Q: How can a small binder cover a patch where greasy side chains and exposed backbone lie beside positive charges?

A: It has to bury nonpolar surface without stranding polar groups. That is the problem posed by this site on bacteriophage lambda head decoration protein D, from unclassified Candidatus Kentron, possibly shown here as a single domain. All structures and binding outcomes are computational estimates, and none has been measured.

Q: The target sequence is: MATYHEPINLQDLLLHEIHPPWSRDKKPLLEGNVCVMGEVFSLVDGKYRPFDPAGAGDAGIAHSVSTEAVDATDEDKPVVATARGAMLDVDQLVWPDGITEVQKAAALVQLDARGIKTVTTLS

The starting minibinder is: QARREERRRERELWLWLMELIPELERAAARIERGDDDAEGSFWDREDIEAFMKHRDYLRQRFERYRRLQ

Predicted complex (target, then binder):
Amino acid sequence: MATYHEPINLQDLLLHEIHPPWSRDKKPLLEGNVCVMGEVFSLVDGKYRPFDPAGAGDAGIAHSVSTEAVDATDEDKPVVATARGAMLDVDQLVWPDGITEVQKAAALVQLDARGIKTVTTLS
Amino acid sequence: QARREERRRERELWLWLMELIPELERAAARIERGDDDAEGSFWDREDIEAFMKHRDYLRQRFERYRRLQ
């Protein structure tokens, strides 16, 4: 038996979406990267990569959120991400090491502008 | 309780989309005319083309949602 992927249920991350064929994009994950479900991506030259809050240009803009785990260590690999019209559990997002709360807040505003809404645990 | 929150999330997304449909339609018309101007939008050309591909479905769902409100 192969080891299962970490048990992340997409329904725990993706609480609602308007229309999956429209709400989701499929793009290459840039070679050299490994992502997990909930990973926040930037989009640079048509390829996803982990969001870099200190990044220049598009690399520093939170664009989409991965719906799956993908290992692109040795080559670009397709990955499906939530790109618009969705509501996500903010506690399921995966952020780069060392990100500050101010940087997270800025990234959430960027996602919100694209219609990727997040739910806080303030109830 | 959880059901009320789920309905609120759905409503929020649809209200967001309803506010954007006129902007997306105007951007689509510019592309259809051959203009390259994507002025003032967080939406790039690829996002607008995705809307154009699904516009009939989104319009139909929007109209059904509006009638039920």
């Amino acid at each position: 038996m192969a080891t299962y992927h970490e048990p992340i249920n997409l329904q725990d991350l993706l609480l609602h979406e308007i229309h999956p064929p429209w709400s989701r994009d499929k793009k290459p994950l840039l070679e050299g990267n490994v992502c997990v479900m909930g990973e926040v991506f930037s989009l640079v030259d048509g390829k996803y990569r982990p969001f870099d809050p200190a990044g220049a240009g598009d690399a520093g803009i939170a664009h989409s959120v991965s719906t799956e785990a993908v290992d692109a260590t040795d080559e670009d690999k397709p990955v499906v991400a939530t790109a618009r019209g969705a509501m996500l559990d903010v506690d399921q997002l995966v952020w780069p090491d060392g990100i500050t709360e101010v940087q997270k807040a800025a990234a959430l505003v960027q996602l919100d502008a694209r219609g990727i809404k997040t739910v806080t645990t303030l109830s | 309780q959880a059901r009320r929150e789920e309905r609120r999330r759905e409503r929020e997304l649809w209200l967001w989309l309803m506010e954007l449909i006129p902007e997306l339609e105007r951007a689509a018309a510019r592309i259809e005319r051959g203009d390259d101007d994507a002025e003032g939008s967080f939406w790039d050309r690829e996002d607008i083309e995705a809307f154009m591909k699904h516009r009939d479905y989104l319009r139909q769902r929007f109209e059904r949602y509006r009638r039920l409100q």

How do they meet?

A: The binder's first helix lies along target H16, I18, M87 and K117. Its second faces target H19, W22, K27, R84 and R114, and the loop between them reaches target A113.

Q: What does F42L do in that loop?

A: It ranks about the same, so the starting design remains the running best. Leucine keeps phenylalanine's contact with target A113, reaches Q110 and forms a backbone hydrogen bond to R114. An aromatic ring seems optional here.

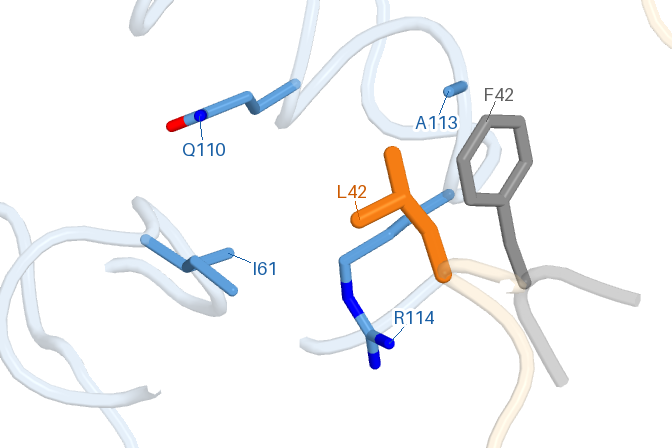
F42L beside target Q110, A113 and R114, with the old side chain gray, the new one orange and target residues blue. Here and below, any dashes link polar atoms that lie close in one sampled model; the text counts only contacts that most of the models share.

Q: And D47E, in the second helix?

A: It ranks better and becomes the running best. Both acids form salt bridges with target R84 and R114, but glutamate's extra carbon may allow a more comfortable geometry. Binder W43 also meets R114, while binder H54 trades a hydrogen bond to target P21's backbone for one to H19.

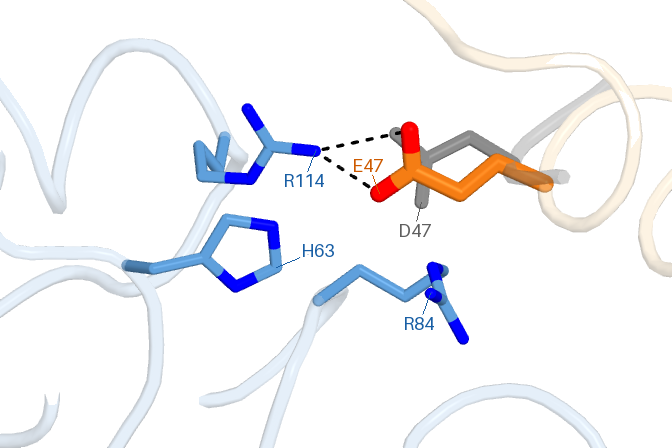
D47E with target H63, R84 and R114.

Q: How does L17F fare in the first helix?

A: The calculation disfavors it. Phenylalanine touches target I18 and W22, as leucine does, but binder W16 loses W22. The ring may fit this space less well, and leucine stays.

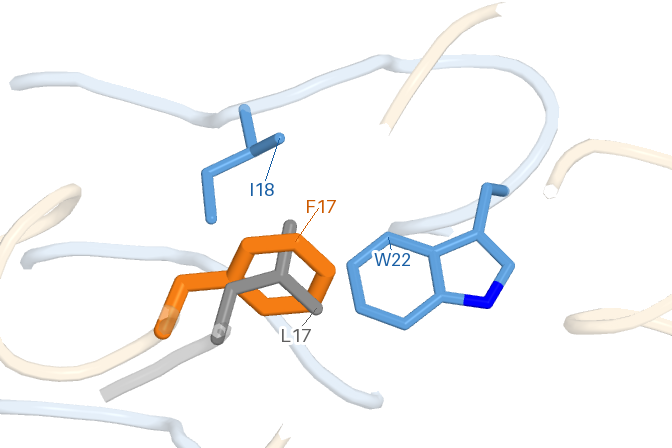
L17F with target I18 and W22.

Q: What about R9H, earlier in that helix?

A: The ranking hardly moves, so arginine stays. Histidine keeps the contact with target M87 and adds V119, suggesting that a full positive charge is dispensable at this stage.

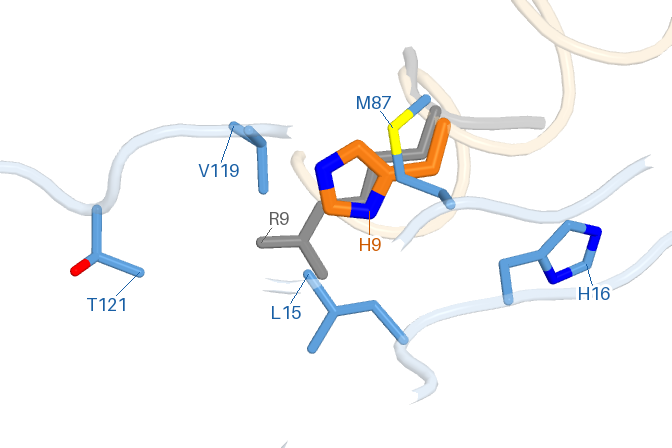
R9H near target M87 and V119.

Q: What comes of F42D+H54L?

A: The pair ranks far worse and is dropped. Aspartate gives up target A113 and only grazes R114. Leucine still lies against target H19 and W22 and reaches I18 and R84, but loses P21 and histidine's hydrogen bond to H19. Either mutation could be responsible.

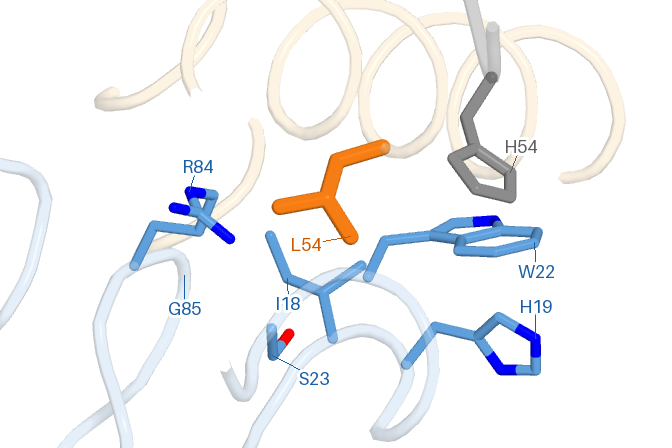
H54L near target I18, H19, W22 and R84, with the old binder laid onto the new pose.

Q: And R9L+L17E?

A: This is predicted to bind far worse and is discarded. No reliable placement emerges, so new contacts cannot be read. Binder R9 otherwise touches target M87, and L17 covers I18 and W22. Burying an acid against those last two is a plausible cost, though the mutations are not tested separately.

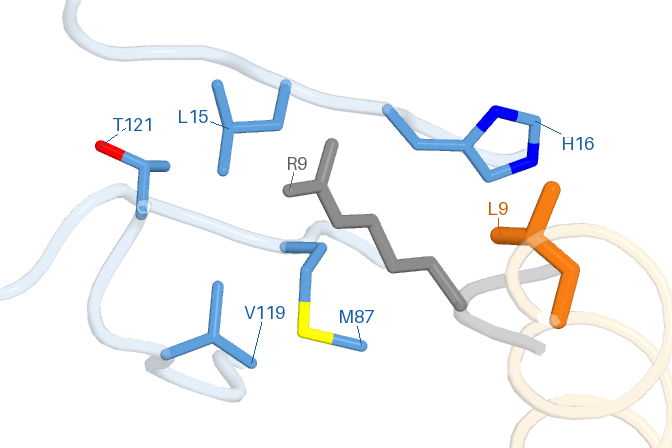
R9L near target H16 and M87, with the variant laid onto the earlier design's pose.

Q: How about E46L+F51E, both in the second helix?

A: They are strongly disfavored by the calculation and left behind, with the binding arrangement uncertain. Leucine cannot make E46's salt bridge to target K27. F51 only brushes target W22, so its replacement might instead disturb the binder's own fold. Their effects cannot be separated.

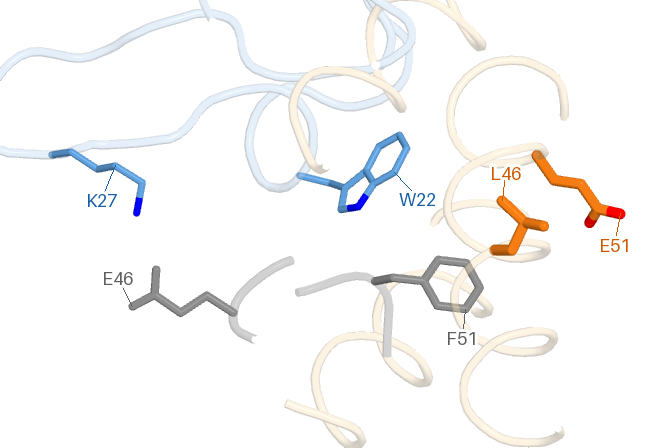
E46L+F51E near target W22 and K27, with the variant laid onto the earlier design's pose.

Q: What does F42K do?

A: It ranks worse, and phenylalanine stays. Lysine hydrogen-bonds to the backbone of target A113, but the snug contact with A113 and R114 disappears. Since leucine is tolerated, nonpolar bulk seems to suit this spot better than a charge.

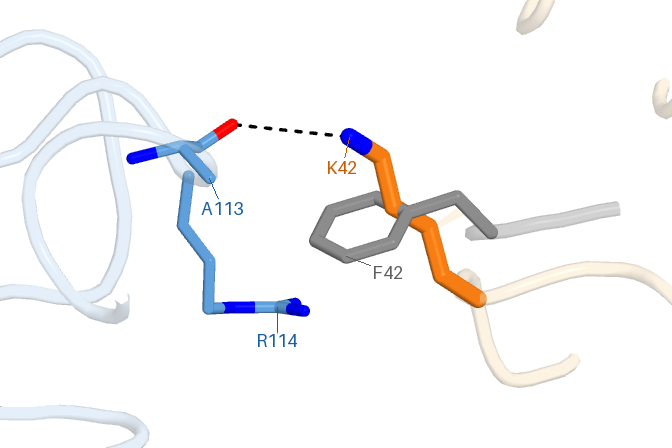
F42K with target A113 and R114.

Q: And L58E, further along the second helix?

A: It is predicted to bind far worse, so leucine is kept. Leucine rests against the rings of target H19 and W22, while the variant has no dependable position on the target. A carboxylate probably sheds water there for little return.

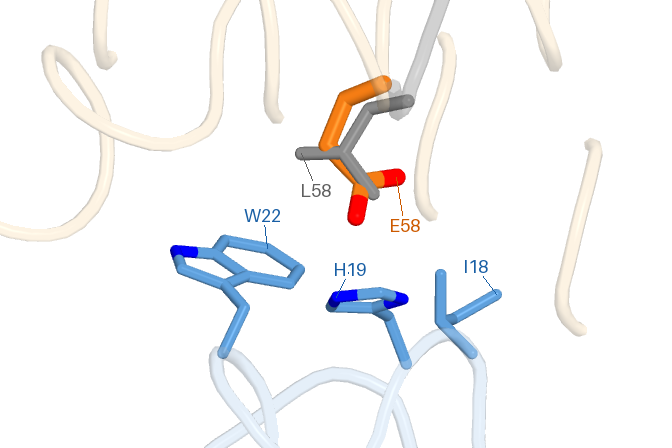
L58E with target I18, H19 and W22.

Q: What happens with E47R+A50G?

A: The pair ranks far worse and is set aside. Arginine puts a positive charge beside target R84 and R114 in place of the salt bridges, and binder F42 and W43 lose their target contacts. Repulsion is a likely cause, though glycine, which skims target W22 as alanine does, could also loosen the helix.

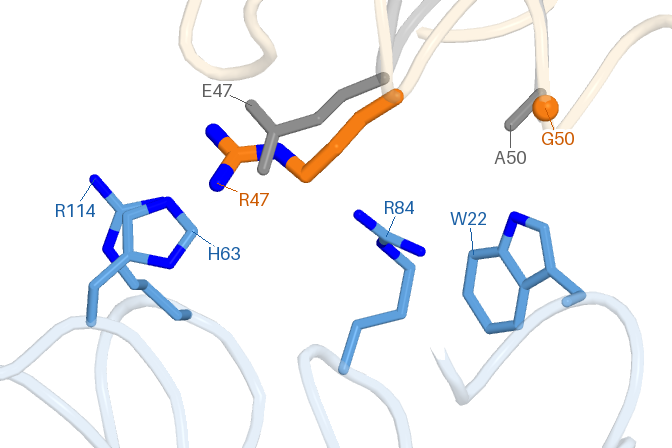
E47R+A50G with target W22, R84 and R114.

Q: How does E10A fare in the first helix?

A: Its rank is essentially unchanged, and glutamate stays. Alanine gives up most of the contact with target H16, which suggests that this contact contributes little here.

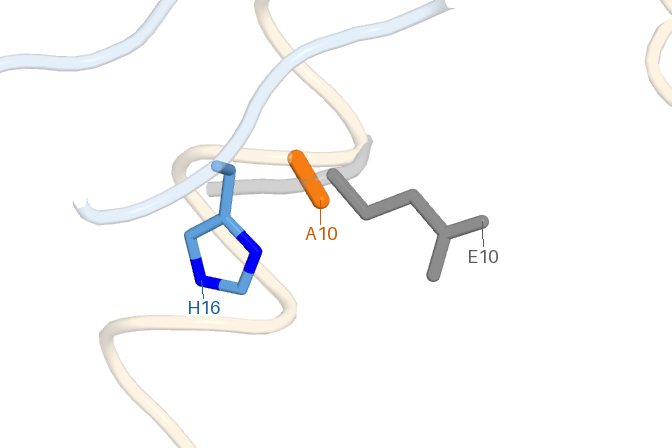
E10A beside target H16.

Q: And the neighbors Y57F+L58N?

A: Together they are predicted to bind far worse and are not kept. Phenylalanine preserves tyrosine's contact with target H19, whereas asparagine loses H19 and retains only W22. Binder W16 and L17 also leave W22. The polar residue at 58 is the likelier suspect, but this round does not isolate it.

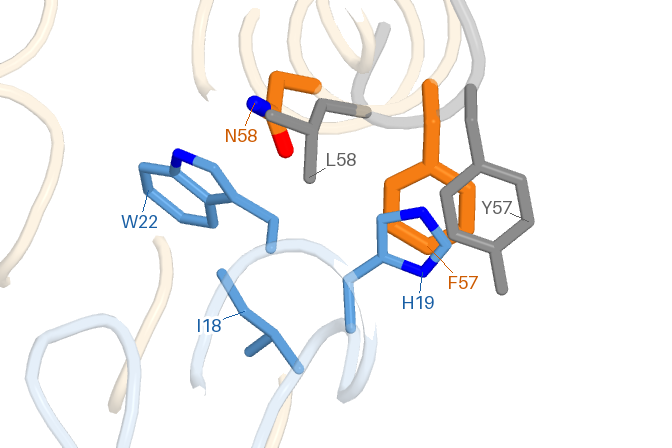
Y57F+L58N with target I18, H19 and W22.

Q: What about H54P?

A: It ranks worse, so histidine remains. Proline touches only target W22, losing P21 and the hydrogen bond to H19. It also lacks the backbone NH that a helix uses, so distortion may add to the cost.

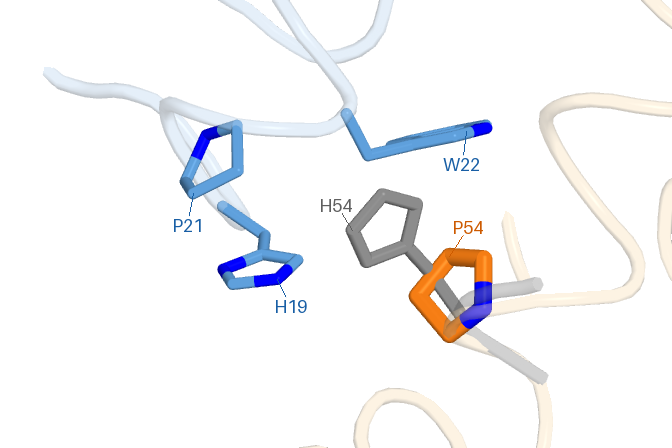
H54P with target H19, P21 and W22.

Q: What does W16I+W43F do, across the first helix and the loop?

A: It ranks far better and becomes the running best. Tryptophan 16 spreads over target I18, W22, G85, R114, G115 and K117, while isoleucine keeps just G115 and K117. F43 has only a glancing hold on R114, which W43 leans against. Meanwhile, binder R9 gains target H16 and a hydrogen bond to L15's backbone, and binder L13 reaches target E17. Smaller side chains may let the helix settle better, though neither mutation can be credited alone.

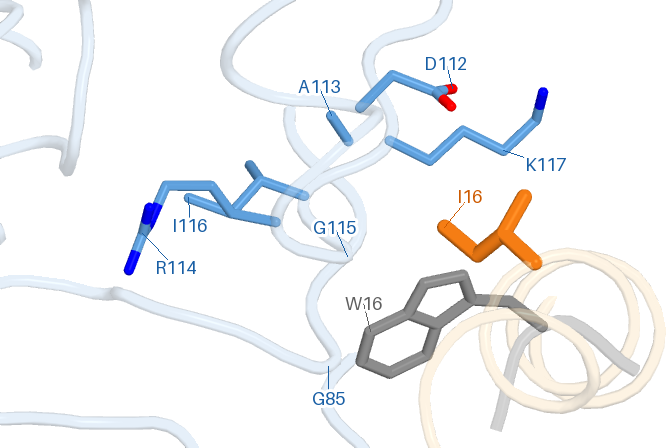
W16I near target G85, R114, G115 and K117.

Q: And L58N by itself?

A: It is heavily disfavored by the calculation and not adopted. Both residues touch target W22, but binder R61 loses its contact and backbone hydrogen bond with target I18. Taken with L58E, this suggests that nonpolar bulk at 58 helps seat this end of the helix.

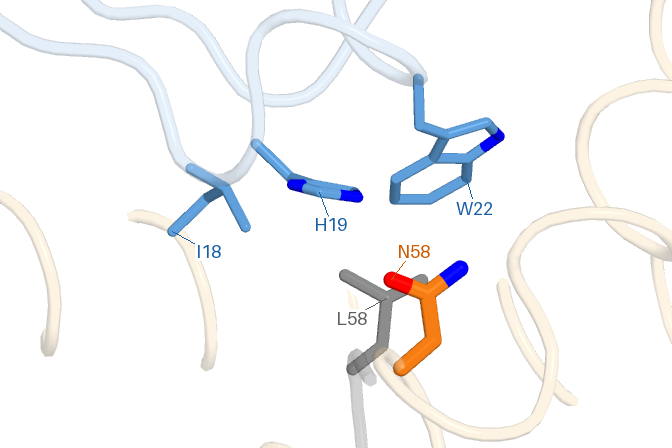
L58N with target I18, H19 and W22.

Q: How does I16P fare?

A: It is predicted to bind far worse, so isoleucine stays. Proline keeps target K117 but loses G115, and binder R9 lets go of target L15 and H16. A kink in the helix would explain effects so far from the mutation.

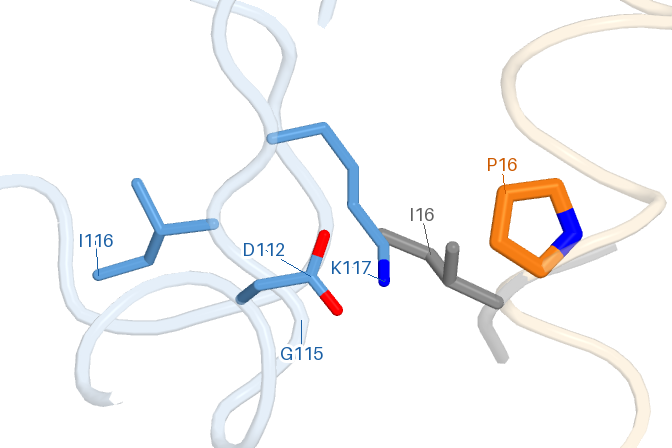
I16P with target G115, I116 and K117.

Q: What about L20I, one turn along?

A: The calculation favors it, making it the running best. Both isomers lie against target R114, so their contacts do not explain the gain. Binder E47 is no longer close to target D25, which may ease repulsion between the acids.

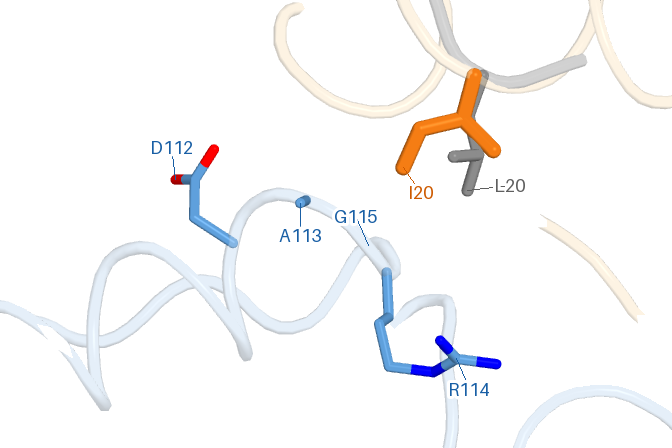
L20I near target A113, R114 and G115.

Q: And L17M?

A: It ranks far worse and is dropped. Methionine keeps target I18 and W22 but loses G85, while binder I16 leaves target G115 and binder R61 leaves I18. Given L17F as well, leucine's compact, branched shape seems to matter beyond simple greasiness.

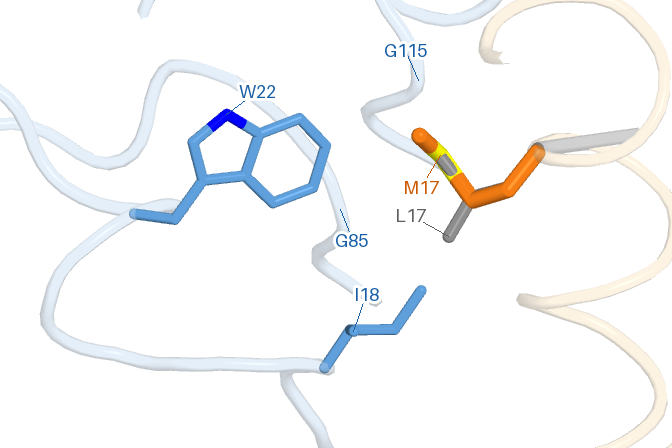
L17M with target I18, W22, G85 and G115.

Q: Which design is best overall?

A: The one carrying W16I+L20I+W43F+D47E, which ranks far better than the start and has a confidently predicted interface.

Its sequence is: QARREERRRERELWLILMEIIPELERAAARIERGDDDAEGSFFDREEIEAFMKHRDYLRQRFERYRRLQ

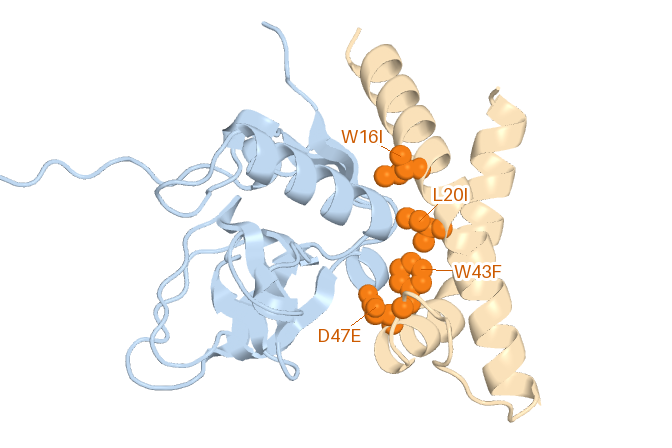
The final complex, with the target pale blue, the binder pale orange and side chains that differ from the start as orange spheres.

Q: What does this target want from a binder?

A: The predictions favor well-fitted nonpolar side chains flanked by polar partners. Binder L13, L17 and L58 cover the patch around target I18, W22 and G85, with leucine preferred over every alternative tried at 17 and 58. Isoleucine suits 16, at least alongside F43, and also 20, against the target's R114 to K117 stretch. Position 42 takes phenylalanine or leucine beside target A113.

Around these, binder E47 pairs with target R84 and R114, where glutamate outranks aspartate, and E46 pairs with K27. Binder H54 hydrogen-bonds to target H19, while R9 and R61 reach exposed target backbone, although 9 and 10 tolerate the single substitutions tried on the earlier design.

The predictions argue against polar residues at 58, lysine at 42, phenylalanine or methionine at 17, and proline at 16 or 54. On the weaker evidence of paired mutations, they also disfavor an acid at 17 or 42 and a positive charge at 47, facing the target's arginines.